The target is 8-oxo-dGTP diphosphatase from Parachlamydiaceae.

Target sequence: MQQVTRFGVYGVAIRDGKILLITKKPQGCYPSMLDLPGGGIEFGETAEDTLRREFSEEVGMTFQKMHLLDNLSNCMKITHLEKPFLFHHVGQIYQVEEWEVMQHIQPEEIFSWYRLSDLNHDILTPLTRKALHLPAIASAQKC

Starting nanobody, numbered sequentially along the chain: QVQLQESGGGLVQPGGSLRLSCAASGTTIRKNILGWYRQAPGKERELVASILFNGKTNYAESVEGRFTISRDNVKNTLYLQMNSLKPEDTAMYYCRDYRSNSWGQGTQVTVSS

Predicted complex (target, then binder):
Amino acid sequence: MQQVTRFGVYGVAIRDGKILLITKKPQGCYPSMLDLPGGGIEFGETAEDTLRREFSEEVGMTFQKMHLLDNLSNCMKITHLEKPFLFHHVGQIYQVEEWEVMQHIQPEEIFSWYRLSDLNHDILTPLTRKALHLPAIASAQKC
Amino acid sequence: QVQLQESGGGLVQPGGSLRLSCAASGTTIRKNILGWYRQAPGKERELVASILFNGKTNYAESVEGRFTISRDNVKNTLYLQMNSLKPEDTAMYYCRDYRSNSWGQGTQVTVSS
């Protein structure tokens, strides 16, 4: 069985008890699941470079501050294009602050603000599900 | 530490063209989201055009098809080519680096017969 490792950077934006999540494409590894905005590190990028690029591309936003919450990983068997493989997903999870929506941009992903208290955790990608249990994010649910 | 300096403004007749430049220092613009804004007297500053990391450009509806944003990573300079200028394009034009949230001091564009 093929083994694949992906190293990515993901951002948590929270406002008024809601978290920003994208909807994964139906043809991908996590079809139609909800995920944090972010993606794989490209050659020569820092984590900041990756996150700023992915936020602008995926959700059409910029931000002024980011800080590392944790490094998370998940390894599981998944099926993509009718082929099973072991997927090792390693992610640096950052909280982003002082974000702003860019005008006149068409974001590449479908996204929304989801109320943390109402989220169905079964539809979250595994790494996102783990991220929602981090102390900093769990505290925001109580506020 | 990031400094942005606009140039290339001036007085032009309707239908004319201008090219604005924004020289950047203290940052490498290749990895930055950059934009041109304008502010006419008595109005709020508005985004005119932006350019993303991957080179994708976005424009306000009022300027689409007439203005072109571009950058030269070697010269570390952002440009705005403005064609078919109209009196309503009269404004102070500012460049912005979104990463540092830095603004230039502006260059005046006046479109008048």

All structures and effects on binding described here are computed predictions, not measurements.

## Trial 1: N54R

The binder's N54, in CDR2, only grazes the target's E57 and E108. Compared with the starting design, N54R produces much tighter predicted binding, and the variant becomes the current lead.

The arginine forms salt bridges with the target's E42 and E57 and lies against its R53. Its long, positive side chain probably reaches carboxylates that asparagine cannot, outweighing the like charge on R53 and a lost contact between the binder's F53 and the target's R52.

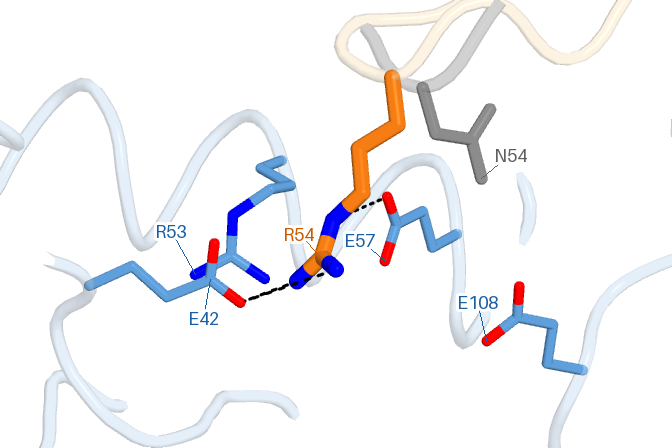
N54R near the target's E42, R53, E57 and E108, with the old side chain gray, the new one orange and target residues blue. In every panel, a dashed line is a polar contact in that particular model; the discussion ignores those that don't recur across predictions.

## Trial 2: N58D, Y59F, Y98V

Let's talk about N58D, Y59F and Y98V. In the binder's CDR2, N58 rests on the target's H104 and I105, and Y59 brushes H104. Y98, in CDR3, packs against the target's T62 and M102 and makes a backbone hydrogen bond to Q64. Together the mutations badly hurt predicted binding.

No reliable pose emerges, so there are no new contacts to read. The added charge at 58 or the missing ring at 98 could be responsible, but this trial cannot separate them.

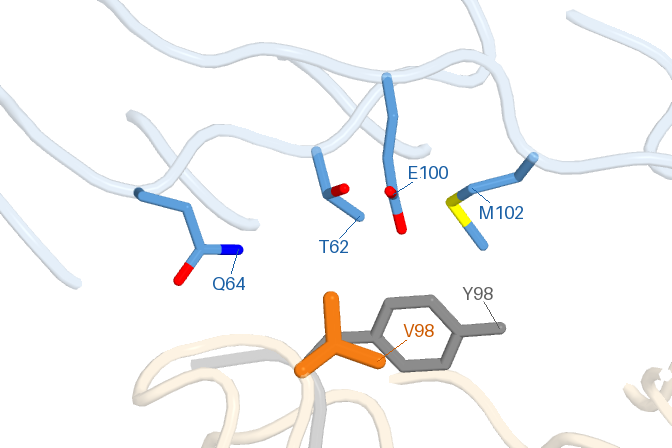
Y98V with the target's T62, Q64, E100 and M102.

## Trial 3: R96Q

The binder's R96, in CDR3, forms a salt bridge with the target's E100. Swapped into the current lead, R96Q severely impairs predicted binding.

The variant cannot be placed on the target with confidence. Glutamine is polar but shorter and neutral, which suggests that the charge pairing with E100 is an important anchor.

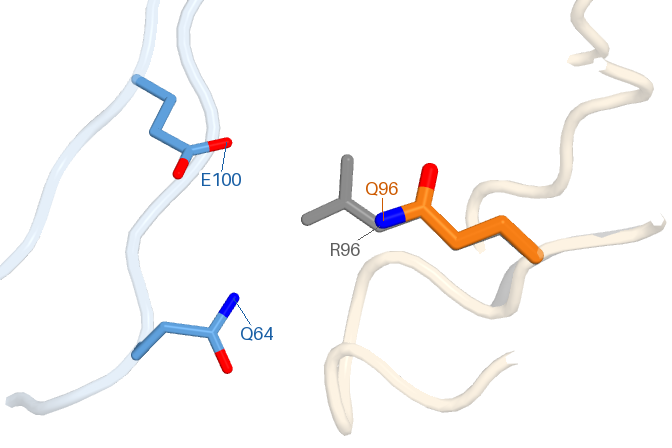
R96Q with the target's Q64 and E100.

## Trial 4: F53L, R54L, S100H

The binder's F53 lies against the target's D49 and R53, R54 pairs with E42 and E57, and S100 in CDR3 hardly reaches the target's Q64. Within the binder, F53L, R54L and S100H together sharply decrease predicted affinity.

The modelled pose is too uncertain to interpret. Leucine at 54 cannot form salt bridges, a plausible cost, though the other mutations may contribute.

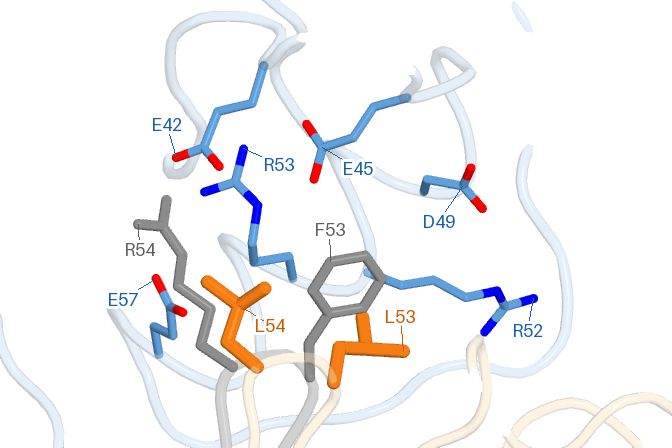
R54L and F53L with the target's E42, E45, D49, R52, R53 and E57.

## Trial 5: K31R, L52F, F53L

The binder's K31, in CDR1, forms a salt bridge with the target's D49 and a hydrogen bond to the backbone of G44. Its L52 in CDR2 contacts the target's S56, M102 and I105, and its F53 contacts D49 and R53. Compared with the current lead, K31R, L52F and F53L produce far looser predicted binding.

R31 only skims the target's G44, E45 and D49. F52 keeps the same partners, L53 retains only the target's R53, and the binder's I33 loses contact with M102. Perhaps the larger ring at 52 displaces its neighbours, but no mutation is isolated.

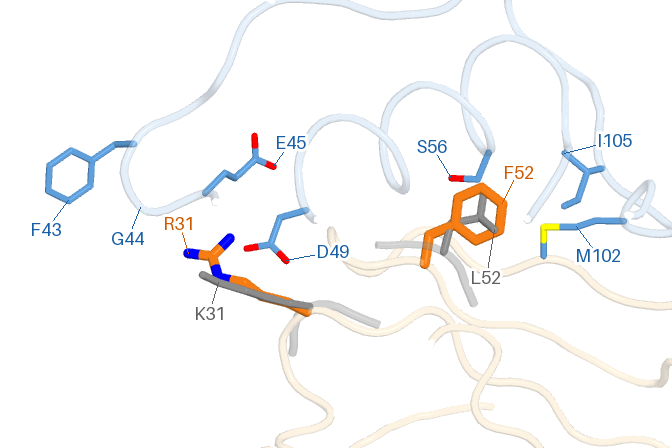
L52F and K31R with the target's G44, E45, D49, S56, M102 and I105.

## Trial 6: N101I

Now consider N101I, in CDR3, where the binder's asparagine sits against the target's Q64. The mutation greatly hurts predicted binding.

There is no dependable pose, and the modest original contact does not explain so large a loss. A branched, hydrophobic side chain may suit the polar glutamine poorly, or may alter the loop's shape.

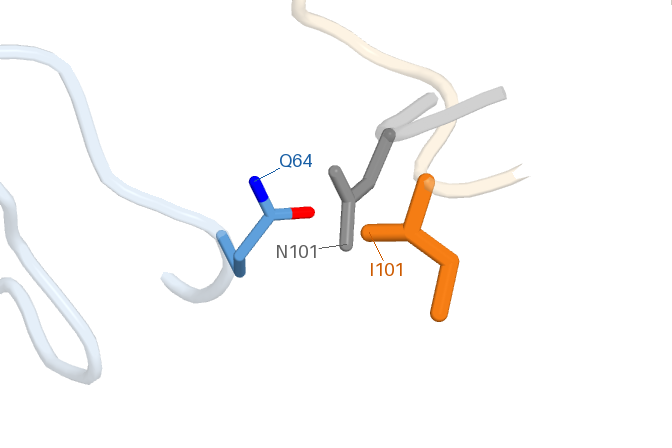
N101I beside the target's Q64.

## Trial 7: S50M, R54Y, N58L

In the binder's CDR2, S50 lies at the fringe of the target's M102 and I105, R54 bridges to E42 and E57, and N58 rests on H104 and I105. Swapped into the current lead, S50M, R54Y and N58L strongly impair predicted binding.

No convincing complex results. Tyrosine removes the charge at 54, and methionine may crowd position 50, but their shares of the loss, and that of N58L, are unknown.

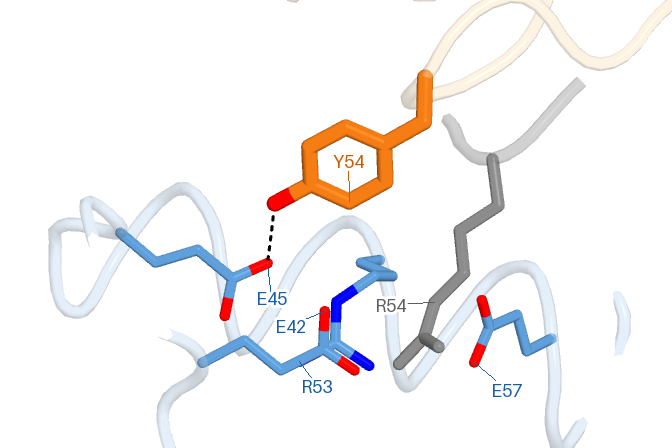
R54Y with the target's E42, E45, R53 and E57.

## Trial 8: Y98H

The binder's Y98 lies on the target's T62 and M102, with a backbone hydrogen bond to Q64. Y98H leaves predicted affinity about the same, and the current lead stays.

Histidine preserves these contacts. Elsewhere, the binder's I33 gains contact with the target's T62 while its L52 loses M102. A smaller flat ring apparently serves about as well as tyrosine.

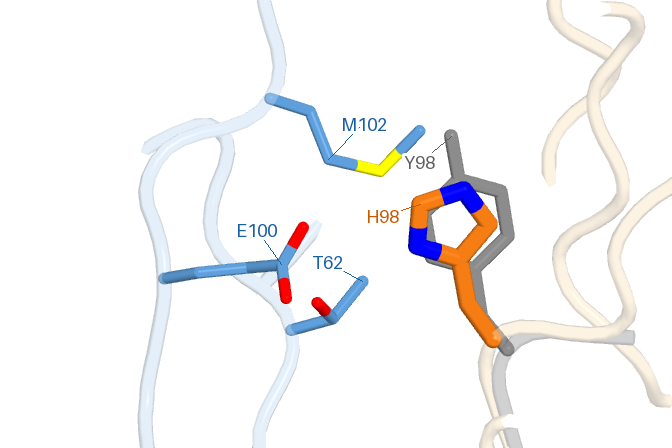
Y98H with the target's T62, E100 and M102.

## Trial 9: F53N, R54P, R96G

The binder's F53 contacts the target's D49 and R53, while R54 pairs with E42 and E57, and R96 with E100. Compared with the current lead, F53N, R54P and R96G produce much looser predicted binding.

No trustworthy pose is found. Both arginines' salt bridges become impossible, and proline and glycine may also disturb the loop backbones.

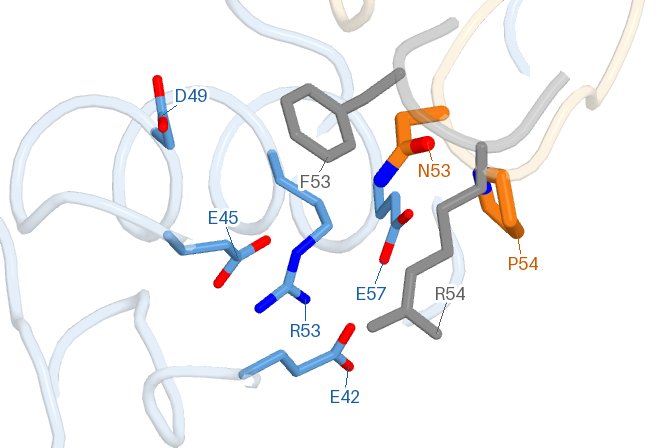
F53N and R54P, laid onto the earlier design's pose, with the target's E42, D49, R53 and E57.

## Trial 10: Y98V

Let's look at Y98V alone, replacing the binder's ring that covers the target's T62 and M102. It hurts predicted binding severely.

The pose is again uncertain. Since histidine is tolerated and valine is not, the position seems to need a flat ring more than simple hydrophobicity. This mutation alone could account for the loss in trial 2, so that trial says little about N58D or Y59F.

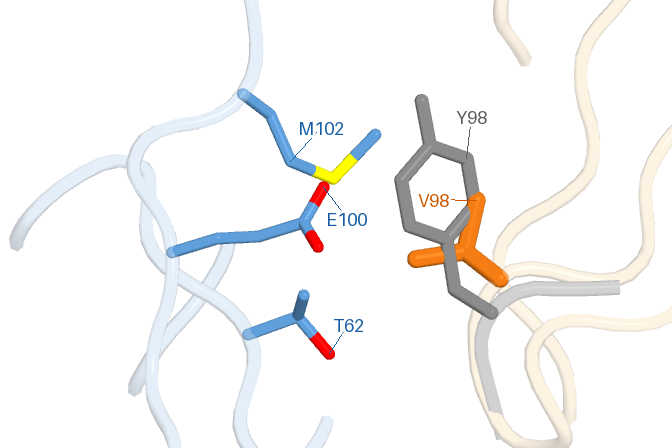
Y98V with the target's T62, E100 and M102.

## Trial 11: K31R, F53I, Y98F

The binder's K31 engages the target's G44 and D49, F53 lies on D49 and R53, and Y98 contacts T62, M102 and Q64. Swapped into the current lead, K31R, F53I and Y98F boost predicted binding. This variant becomes the current lead, carrying all of them along with N54R.

R31 keeps the salt bridge to the target's D49 and packs against E45 and D49, though the G44 hydrogen bond is gone. I53 lies against the target's R52 and R53, probably along their hydrocarbon stems. F98 keeps tyrosine's contacts, suggesting that the hydroxyl is dispensable. Credit belongs to the combination, and comparison with trial 5 suggests that R31's fit depends on the accompanying mutations.

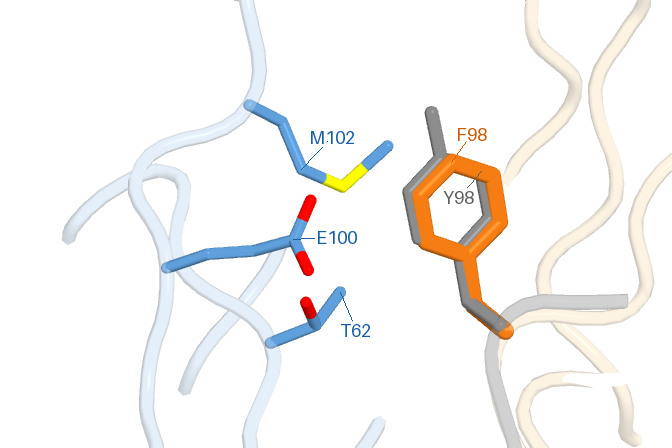
Y98F with the target's T62, E100 and M102.

## Trial 12: R54S

The binder's R54 still forms salt bridges with the target's E42 and E57 and leans on its R53. R54S decreases predicted affinity.

Serine scarcely reaches E57. The binder's K56 trades its hydrogen bond to the backbone of the target's Q106 for a salt bridge with E108, which apparently does not compensate. As in trial 1, length and positive charge seem to matter at 54.

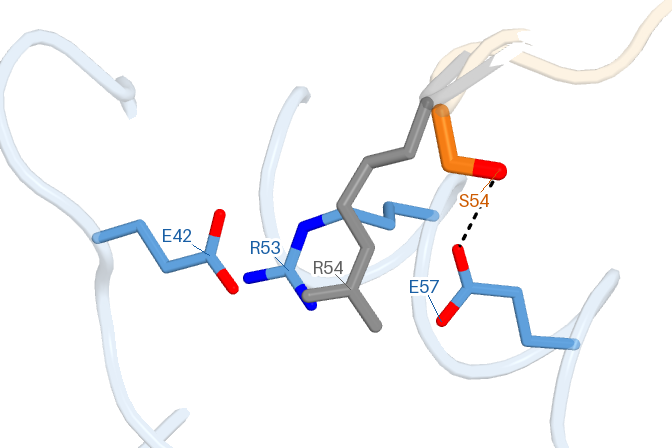
R54S with the target's E42, R53 and E57.

## Trial 13: I33Y, L52F, I53V

The binder's I33, in CDR1, touches the target's M102, L52 touches M102 and I105, and I53 lies along the target's R52 and R53. Compared with the current lead, I33Y, L52F and I53V produce far looser predicted binding.

The complex cannot be modelled confidently. Added rings may overcrowd the space around M102. Both variants containing L52F fare badly, although neither tests it alone.

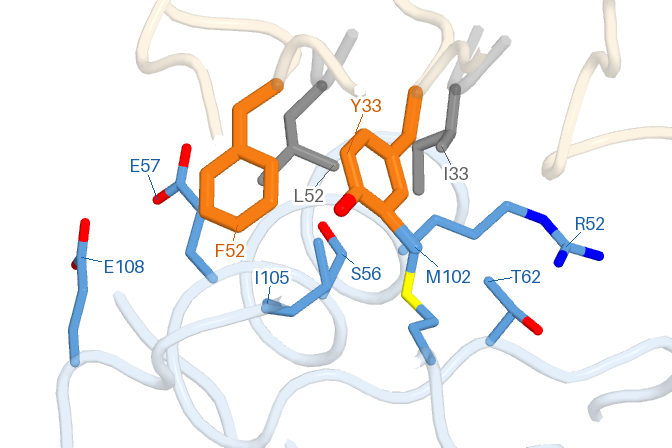
L52F and I33Y with the target's S56, T62, M102 and I105.

## Trial 14: S50F, I53Y, R54Y

Next come S50F, I53Y and R54Y. The binder's S50 just brushes the target's M102, I53 contacts its R52 and R53, and R54 pairs with E42 and E57. The mutations greatly hurt predicted binding.

No credible pose remains. Lost charge at 54 and extra bulk in CDR2 are both possible causes.

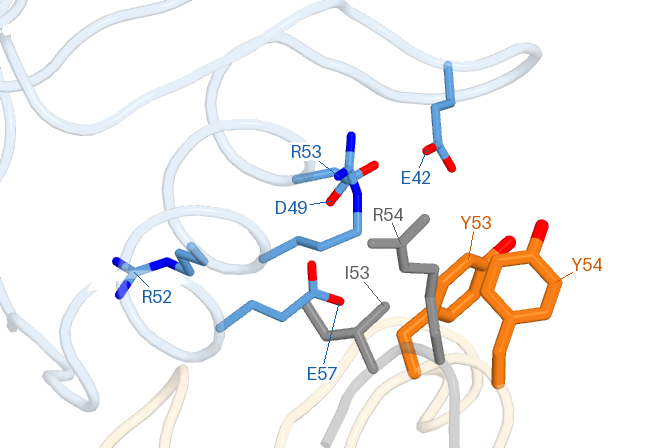
R54Y and I53Y, laid onto the earlier design's pose, with the target's E42, D49, R52, R53 and E57.

## Trial 15: R31P, L52D, R54S

The binder's R31 pairs with the target's D49, L52 sits on M102 and I105, and R54 pairs with E42 and E57. Swapped into the current lead, R31P, L52D and R54S heavily impair predicted binding.

The placement is unreliable. The loss exceeds that from R54S alone, so removing the charge at 31, putting a carboxylate against hydrophobic residues, or both probably adds to it.

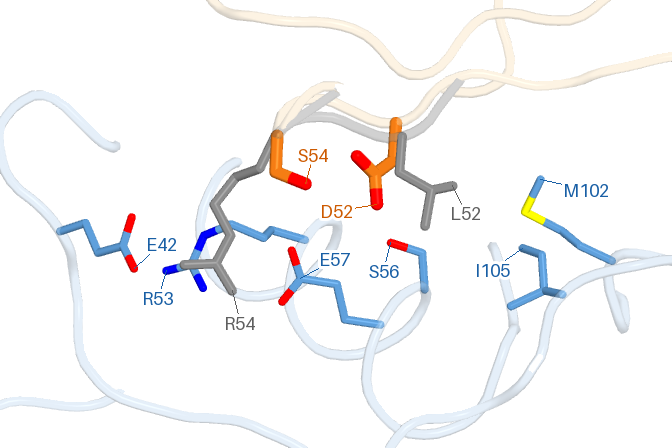
L52D and R54S, laid onto the earlier design's pose, with the target's E42, E57, M102 and I105.

## Trial 16: R31T, N58H, R96A

The binder's R31 and R96 form salt bridges with the target's D49 and E100 respectively, and N58 contacts H104 and I105. Together, R31T, N58H and R96A sharply decrease predicted affinity.

No pose can be trusted. Given trial 3, losing R96 may be enough to explain this, which leaves the other mutations unjudged.

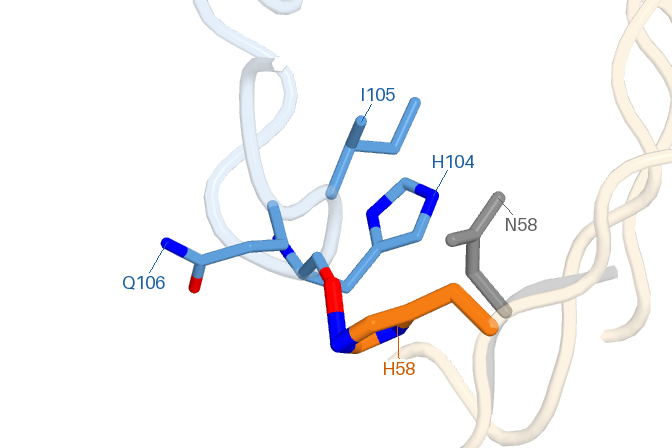
N58H with the target's H104, I105 and Q106.

## What the target wants

The best design is the one from trial 11, carrying K31R, F53I, N54R and Y98F. Its predicted binding is far better than the starting design's, and its interface is modelled with moderate confidence.

Final sequence: QVQLQESGGGLVQPGGSLRLSCAASGTTIRRNILGWYRQAPGKERELVASILIRGKTNYAESVEGRFTISRDNVKNTLYLQMNSLKPEDTAMYYCRDFRSNSWGQGTQVTVSS

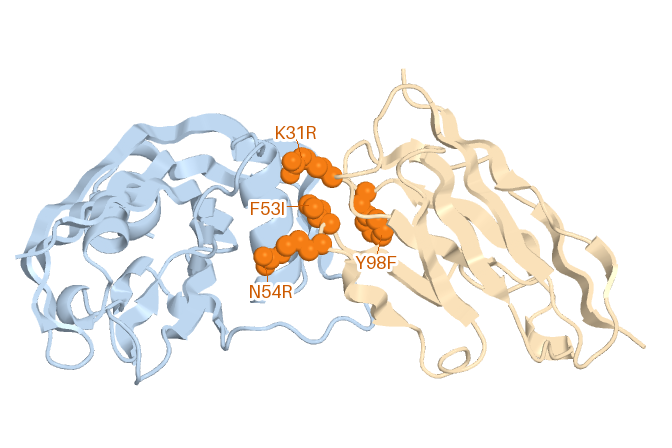
The final complex, with the target pale blue, the binder pale orange and side chains that differ from the start as orange spheres.

The predictions favor long, positive binder side chains facing the target's acidic residues. The clearest evidence is for R54, opposite E42 and E57, and R96, opposite E100. The binder's R31 also pairs with D49, and its R99, never mutated, with E48 and D49.

Around the target's M102, the predictions favor a flat ring at binder position 98, with aliphatic I33 and L52 alongside. The binder's I53 fits against the target's R52 and R53, and its polar N101 is worth keeping beside Q64. The binder's L47, K56, N58 and A60 hold the target's loop from Q103 to Q106, though none is tested alone.

The predictions argue against neutral replacements at binder positions 54 and 96, valine at 98 and isoleucine at 101. Extra bulk at 33, 50 or 52, and a negative charge at 52, also look unfavorable, but that evidence comes only from combined mutations.